# An Antibody Fv Against a Plasmid Maintenance Killer Protein

The target is a plasmid maintenance system killer protein from an unclassified Aureimonas.

Target sequence: MDIASIRHKALQDFAQTGRSKGLPGNLVGRLRNMLAYLNAIVTTEELKLPPNFGAHQLGGDRAGIWSLTLTKNWRMTFCINEALEIEDLDLEDYH

The binder is an antibody Fv with a heavy chain (HC) and a light chain (LC). Numbering is sequential along each chain, and residues without a chain label belong to the target.

Starting design: VH: EVQLVQSGAEVKKPGSSVKVSCKASGYTSKAYFINWVRQAPGQGLEWMGEILLNIGLRFYAQKFQGRVTITADKSTSTAYMELSSLRSEDTAVYYCAREPNLGPDTFALDYWGQGTTVTVSS VL: DIQMTQSPSSLSASVGDRVTITCRISENVGNSLAWYQQKPGKAPKLLIYAADNLEDGVPSRFSGSGSGTDFTLTISSLQPEDFATYYCQHGVDIGLTFGQGTKLEIK

Here is the predicted structure of the unmutated complex.
């Protein structure tokens, strides 16, 4: 899927340049692989194929937002628009 | 079918730069890395860097950091590798190769360009 | 830096022989290891990915095994066209690392 927008500023810089400043160092390899996977898939169903991603949609006032697990403390979140593009890609800290 | 076609052989002087192109053709997913790998005469394979063609995510081997620049033109499906401050040790065949994203644990190069010979001599 | 060592660096074998080539890595890479064949004057060709998955179009006499730090490429019955240099490669972190190569000569 095309990534139409990235909310997290350091993640945006990483996706554009490979520079990892402002990102947890232990996440860099996982972020590379997850970004490449998100860009490779063509269907929403493919989000659930890697079992270690824990892919699910959030509920409540965040209904429809996707969540992928990076670590127990870190998540990648985003929406998918009508054109099957990824929007508002963000990196969330759940300590 | 996927094909990677590279620019032609180059002869360069020490201290100059070289820019090698790699054009991807055939129907392919947009979501793959183009990797650059070189091979000096009689030696093994040496990874230089990579670019995710669609979004410009790029990484460089520490050995080449500051001398290598990898870029892409999405409209032509072409990746470029530029190596600056050339030395005789940079004489090698330079390959581009595709790394498809087949899953979180597959970092293999499934299609290779034909190679570009770069000769650095005075 | 992650070190990779292929063994042997070269070998000679006869058509029909079983050949094994090993790759040892200084750190655990799970199953993130690939094998390549390279013939003189040609680009490398992918044989095995993710330790034990055979690439499409590769003869079934080629197989991969191992995980973590020790990996093996096996050719169950060597053919004349298998004369080549073989490389292992991993990529668990940023970047790809290749082994130094194993030159296989056929008697």
């Amino acid at each position: 899927m095309d990534i139409a927008s990235i909310r997290h500023k350091a993640l945006q810089d990483f996706a554009q340049t490979g520079r990892s400043k402002g990102l947890p160092g232990n996440l860099v390899g996982r972020l590379r692989n997850m970004l490449a996977y998100l860009n490779a898939i063509v269907t929403t169903e493919e989000l659930k194929l890697p079992p270690n991603f824990g892919a699910h949609q959030l509920g409540g006032d965040r209904a429809g937002i996707w969540s992928l697990t990076l670590t127990k403390n870190w998540r990648m979140t985003f929406c998918i628009n009508e054109a099957l593009e990824i929007e508002d890609l963000d990196l969330e800290d759940y300590h | 079918e996927v094909q990677l076609v590279q620019s032609g052989a180059e002869v360069k002087k020490p201290g100059s730069s070289v820019k090698v192109s790699c054009k991807a053709s055939g129907y392919t997913s947009k979501a793959y890395f183009i990797n650059w790998v070189r091979q000096a005469p009689g030696q093994g394979l040496e990874w230089m860097g990579e670019i995710l063609l669609n979004i410009g995510l790029r990484f460089y081997a520490q050995k080449f950091q500051g001398r290598v620049t990898i870029t892409a033109d999405k409209s032509t499906s072409t990746a470029y590798m530029e190596l600056s401050s050339l030395r005789s040790e940079d004489t090698a065949v330079y390959y581009c190769a595709r790394e498809p994203n087949l899953g979180p644990d597959t970092f293999a190069l499934d299609y290779w360009g034909q190679g570009t010979t770069v000769t650095v001599s005075s | 830096d992650i070190q990779m060592t292929q063994s042997p660096s070269s070998l000679s074998a006869s058509v029909g022989d079983r050949v094994t080539i090993t790759c040892r890595i200084s750190e655990n890479v799970g199953n993130s290891l690939a094998w390549y064949q390279q013939k003189p004057g040609k680009a490398p060709k992918l044989l095995i990915y993710a330790a034990d998955n055979l690439e499409d179009g590769v003869p079934s006499r080629f197989s991969g095994s191992g995980s973590g730090t020790d990996f093996t490429l096996t050719i169950s019955s060597l053919q004349p066209e298998d004369f080549a240099t073989y490389y292992c490669q991993h990529g668990v972190d940023i970047g790809l690392t290749f082994g130094q190569g194993t030159k296989l000569e056929i008697k």

The site is largely helical, comprising Phe14 to Thr17, the adjoining loop residue Gly18, and a surface running from Val28 to Ala40. At the start, Arg32 forms salt bridges with HC Glu50 and HC Glu99 and is flanked by HC Phe33, HC Phe59, HC Phe107 and LC Ile94.

All structures and binding outcomes here are computed estimates, and none has been measured. Each variant is made from the best design so far, called the baseline, and compared with it.

## 1. HC arginine 58 to lysine

After mutation of HC arginine 58 to lysine in CDR-H2, the predicted affinity is about the same. The arginine hydrogen-bonds to the backbone of Gln16, whereas the lysine only grazes Thr17 and Gly18, and LC Ile94 loses contact with Arg32. The hydrogen bond appears dispensable, and the baseline stands.

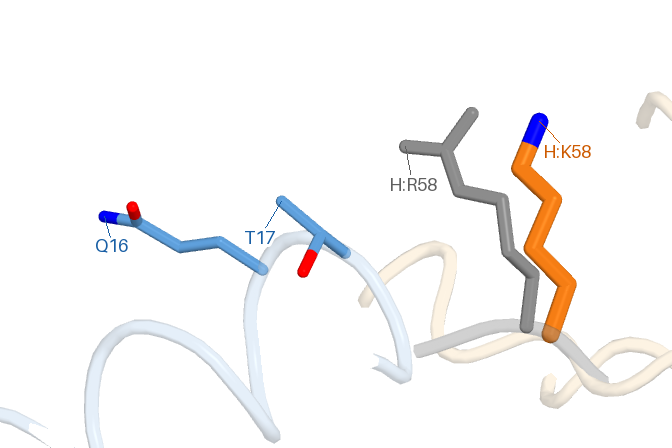
HC arginine 58 (gray) to lysine (orange), with target residues Gln16 and Thr17 in blue. Throughout, dashed lines are the polar contacts of just the one model drawn; a bond that most other predictions lack is treated as absent in the text.

## 2. HC glycine 56 to leucine

The effect of HC glycine 56 to leucine on modelled binding is roughly neutral. This CDR-H2 glycine brushes Ala15 and Gln16, while the leucine finds no consistent partner. The pose shifts, bringing new hydrogen bonds from HC Asn101 and HC Gly103 to Asn33 but separating HC Ala31 from Asn39 and LC Ile94 from Arg32. Gains and losses may cancel, and glycine stays.

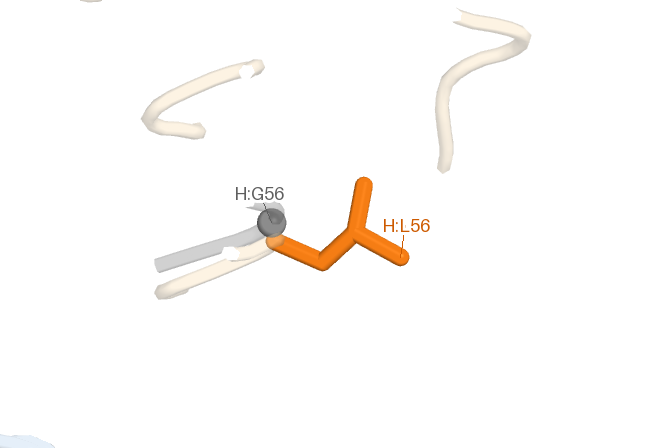
HC glycine 56 to leucine, with the old binder overlaid on the new pose and no target residue near enough to draw.

## 3. HC phenylalanine 107 to tyrosine

Versus the baseline, the variant with HC phenylalanine 107 to tyrosine is predicted to bind far better. The phenylalanine, in CDR-H3, rests against Arg32 and Asn33. Tyrosine keeps the Arg32 contact and hydrogen-bonds to Asn33. The added hydroxyl probably gives that polar amide a partner without sacrificing the ring's packing. This variant becomes the baseline.

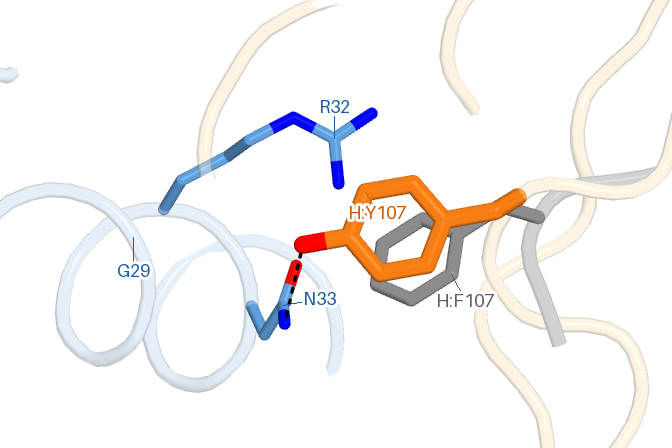
HC phenylalanine 107 to tyrosine, with target Gly29, Arg32 and Asn33.

## 4. HC leucine 52 to lysine

After HC leucine 52 to lysine in CDR-H2, the computed affinity is lower. Both side chains meet Ala36, and lysine adds a hydrogen bond to Asn39. HC Leu102 gains contact with Tyr37, but HC Ala31 parts from Asn39 and Ala40. That loss, and the cost of placing a charge beside a nonpolar patch, plausibly outweigh the gains. Leucine is retained.

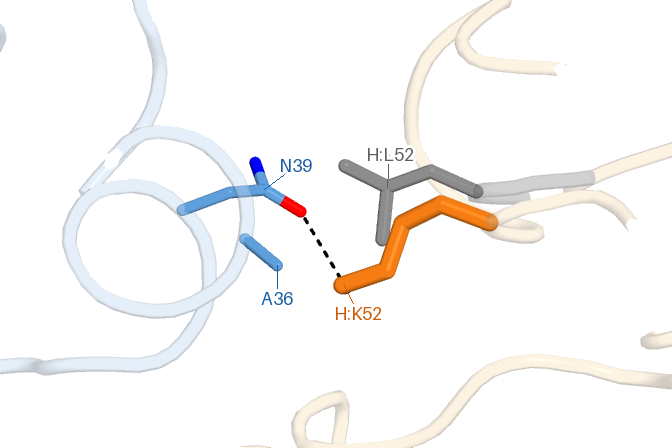
HC leucine 52 to lysine, with target Ala36 and Asn39.

## 5. HC glycine 56 to aspartate

The effect of HC glycine 56 to aspartate on predicted binding is strongly detrimental. Either residue only skims Ala15, Gln16 and Thr17, but the neighboring HC Leu57 loses its backbone-to-backbone hydrogen bond with Ala15. Aspartate may disturb the loop's alignment with the target, and it is not kept.

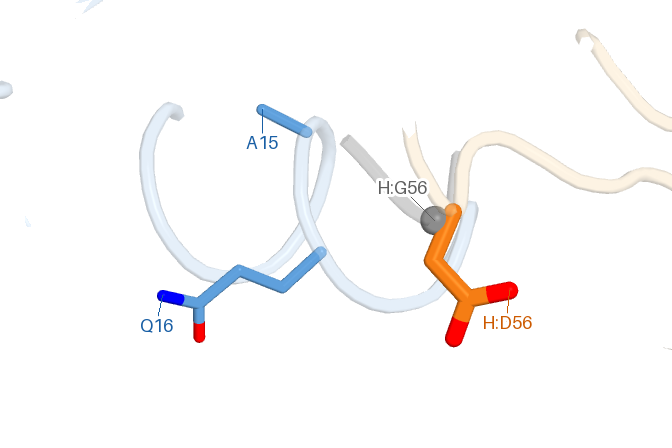
HC glycine 56 to aspartate, with target Ala15 and Gln16.

## 6. HC threonine 106 to leucine

Against the baseline, the variant with HC threonine 106 to leucine is expected to bind about equally well. The CDR-H3 threonine has no stable contact, whereas leucine reaches Asn33. HC Asn101 also gains a hydrogen bond to the Ala36 backbone, and HC Leu102 meets Tyr37. The contacts do not explain why these additions bring no benefit. Threonine stays.

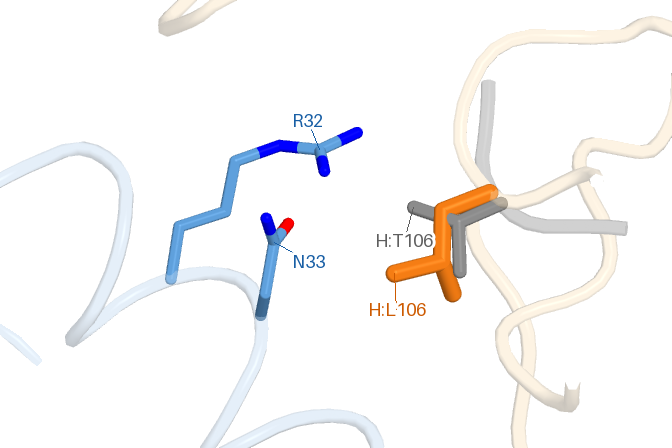
HC threonine 106 to leucine, with target Arg32 and Asn33.

## 7. HC phenylalanine 59 to tyrosine

After HC phenylalanine 59 to tyrosine, the predicted affinity is much lower. This CDR-H2 ring nestles among Phe14, Gly18 and Arg32. The variant cannot be placed reliably on the target, so its contacts are unknown, but the niche may lack room or a partner for a hydroxyl. The baseline is unchanged.

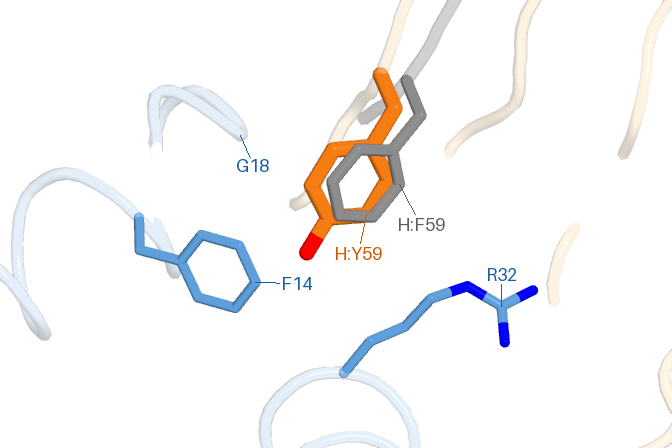
HC phenylalanine 59 to tyrosine, with target Phe14, Gly18 and Arg32.

## 8. HC phenylalanine 59 to tryptophan

The effect of HC phenylalanine 59 to tryptophan on computed binding is severely unfavorable. Tryptophan still meets Phe14, Gly18 and Arg32. However, HC Leu57 loses its Ala15 backbone bond and its Arg32 contact, and HC Tyr107 loses its bond to Asn33. The larger ring seems to fit only at the expense of other interactions, so phenylalanine remains.

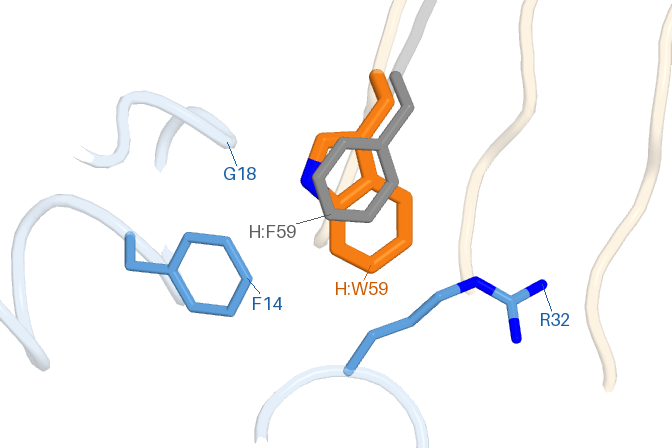
HC phenylalanine 59 to tryptophan, with target Phe14, Gly18 and Arg32.

## 9. HC leucine 57 to methionine

Versus the baseline, the variant with HC leucine 57 to methionine is predicted to bind better. Methionine preserves this CDR-H2 position's contacts with Phe14, Ala15 and Arg32, including the backbone bond to Ala15, and also reaches Leu35. Its longer, unbranched side chain probably fills the nonpolar recess more completely. The mutation joins HC Tyr107 in the baseline.

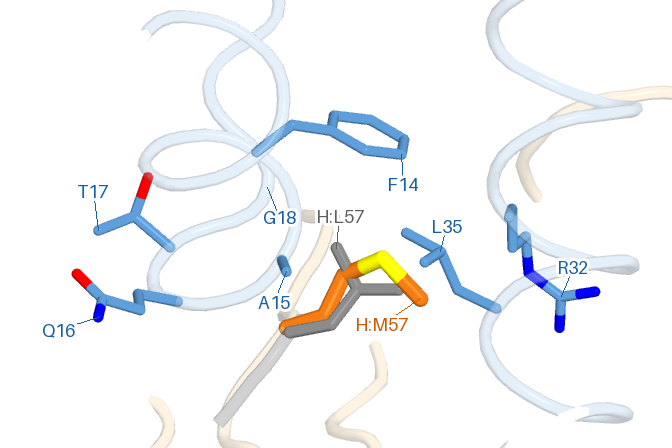
HC leucine 57 to methionine, with target residues including Phe14, Ala15, Arg32 and Leu35.

## 10. HC isoleucine 55 to glutamine

After HC isoleucine 55 to glutamine in CDR-H2, the modelled affinity is lower. Isoleucine lies against Ala15 and Asn39. Glutamine keeps the Ala15 contact and hydrogen-bonds to Asn39, but HC Asn54 loses the bond and packing it makes with Asn39 in the baseline. The new bond thus appears to displace an existing one, and isoleucine is kept.

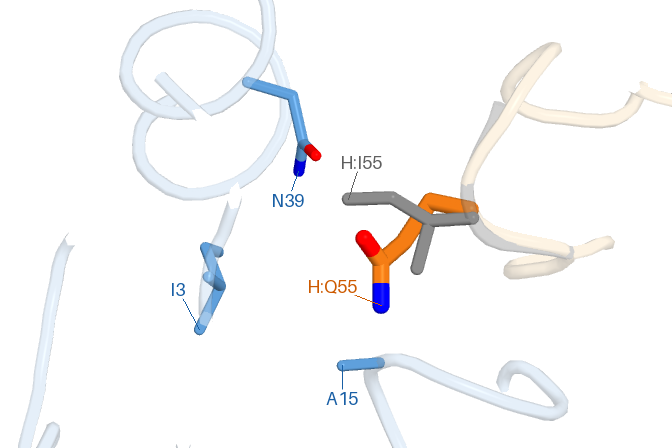
HC isoleucine 55 to glutamine, with target Ile3, Ala15 and Asn39.

## 11. HC glycine 56 to arginine

The effect of HC glycine 56 to arginine on predicted binding is detrimental. Like glycine, arginine makes only glancing contact with Ala15, Gln16 and Thr17, while HC Ile55 comes away from Asn39. As with aspartate, the harm seems to pass through a neighbor. Glycine stays.

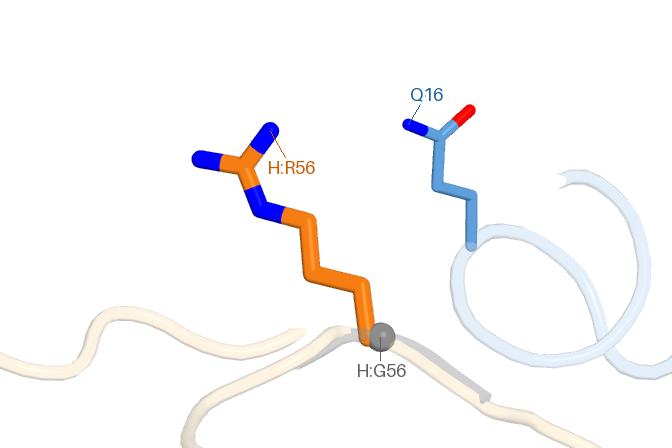
HC glycine 56 to arginine, with target Gln16.

## 12. HC threonine 106 to valine

Compared with the baseline, the variant with HC threonine 106 to valine is computed to bind about as well. Threonine has no lasting partner, valine merely brushes Arg32 and Asn33, and HC Ala31 loses contact with Ala40. Together with the leucine result, this suggests that the side chain contributes little. The baseline stands.

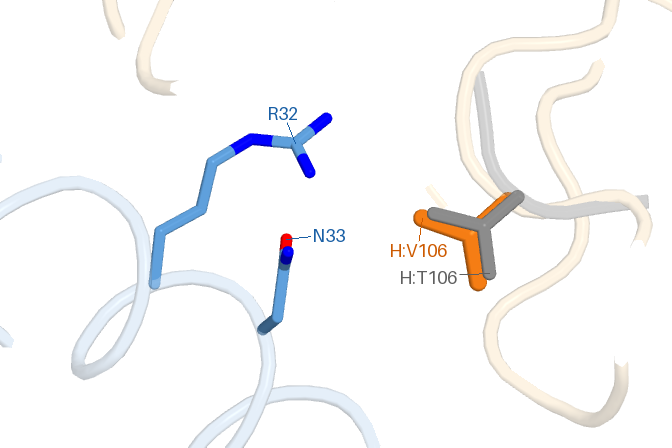
HC threonine 106 to valine, with target Arg32 and Asn33.

## 13. HC phenylalanine 59 to leucine

After HC phenylalanine 59 to leucine, the expected affinity is far lower. No trustworthy pose emerges, so any explanation is tentative. Leucine is nonpolar but lacks the flat ring that meets Phe14, Gly18 and Arg32. With tyrosine and tryptophan also disfavored, the niche appears to select for both shape and polarity. Phenylalanine is retained.

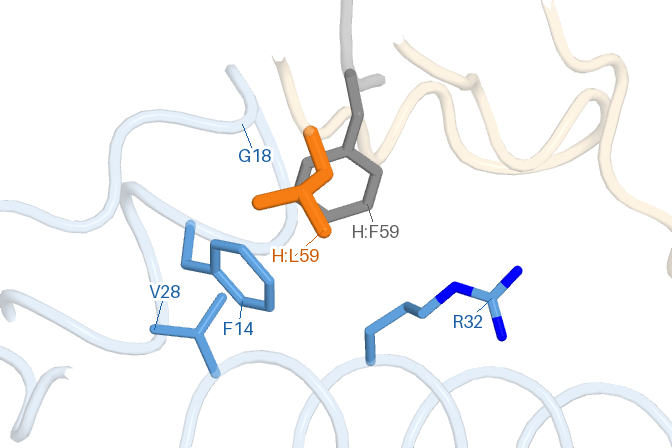
HC phenylalanine 59 to leucine, with target Phe14, Gly18, Val28 and Arg32.

## 14. HC glutamate 99 to aspartate

The effect of HC glutamate 99 to aspartate on modelled binding is unfavorable. The CDR-H3 salt bridge to Arg32 dwindles to a faint contact, presumably because aspartate is one methylene shorter. HC Ile55 also leaves Ala15 and Asn39. New contacts of HC Pro104 with Pro50 and HC Tyr107 with Arg32 do not compensate, and glutamate stays.

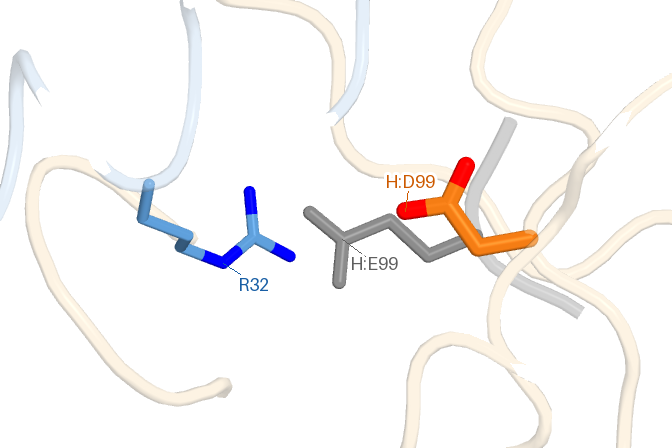
HC glutamate 99 to aspartate, with target Arg32.

## 15. HC isoleucine 55 to serine

Versus the baseline, the variant with HC isoleucine 55 to serine is predicted to bind far worse. Serine trades packing against Ala15 and Asn39 for a hydrogen bond to the Ala15 backbone. HC Asn54 loses its bond to Asn39, and HC Met57 its backbone bond to Ala15. As the glutamine result also suggests, nonpolar bulk here may hold the neighbors in place. The mutation is not kept.

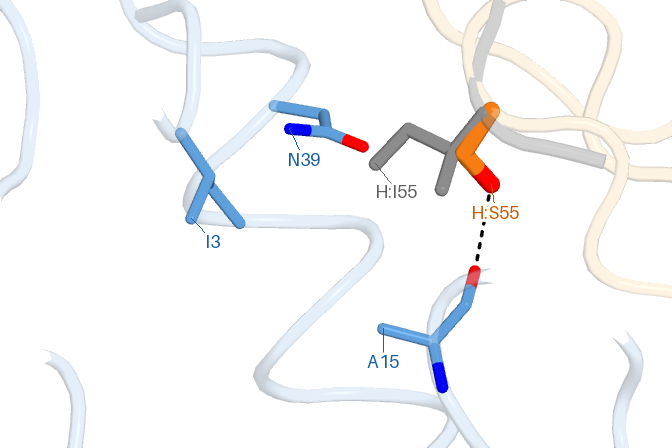
HC isoleucine 55 to serine, with target Ile3, Ala15 and Asn39.

## The resulting design

The best design combines HC phenylalanine 107 to tyrosine with HC leucine 57 to methionine. It is predicted to bind far better than the starting Fv, and its interface is modelled with confidence.

Final design: VH: EVQLVQSGAEVKKPGSSVKVSCKASGYTSKAYFINWVRQAPGQGLEWMGEILLNIGMRFYAQKFQGRVTITADKSTSTAYMELSSLRSEDTAVYYCAREPNLGPDTYALDYWGQGTTVTVSS VL: DIQMTQSPSSLSASVGDRVTITCRISENVGNSLAWYQQKPGKAPKLLIYAADNLEDGVPSRFSGSGSGTDFTLTISSLQPEDFATYYCQHGVDIGLTFGQGTKLEIK

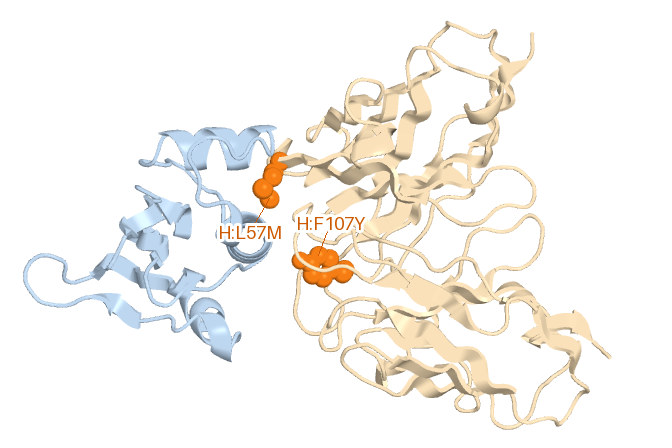
The whole final complex, with the target pale blue, the binder pale orange, and HC Met57 and HC Tyr107 as orange spheres.

## What this target wants from a binder

The predictions favor surrounding Arg32 with acids and nonpolar side chains. HC Glu50 and HC Glu99 supply the salt bridges, and glutamate's full reach is preferred at HC 99. HC Phe33, HC Phe59 and LC Ile94 supply the packing. Of these, only HC 59 is varied, and it strongly favors phenylalanine over tyrosine, tryptophan or leucine.

Around this center, they favor tyrosine at HC 107 to hydrogen-bond with Asn33, and methionine at HC 57 to reach Leu35 while its backbone pairs with Ala15. Nonpolar side chains suit HC 52, against Ala36, and HC 55, against Ala15 and Asn39, leaving HC Asn54 to bond with Asn39. HC 58 and HC 106 tolerate the mutations tried.

The predictions disfavor charged residues at HC 56, lysine at HC 52 and polar replacements at HC 55. At the latter two positions, a new hydrogen bond does not repay the neighboring contacts lost with it.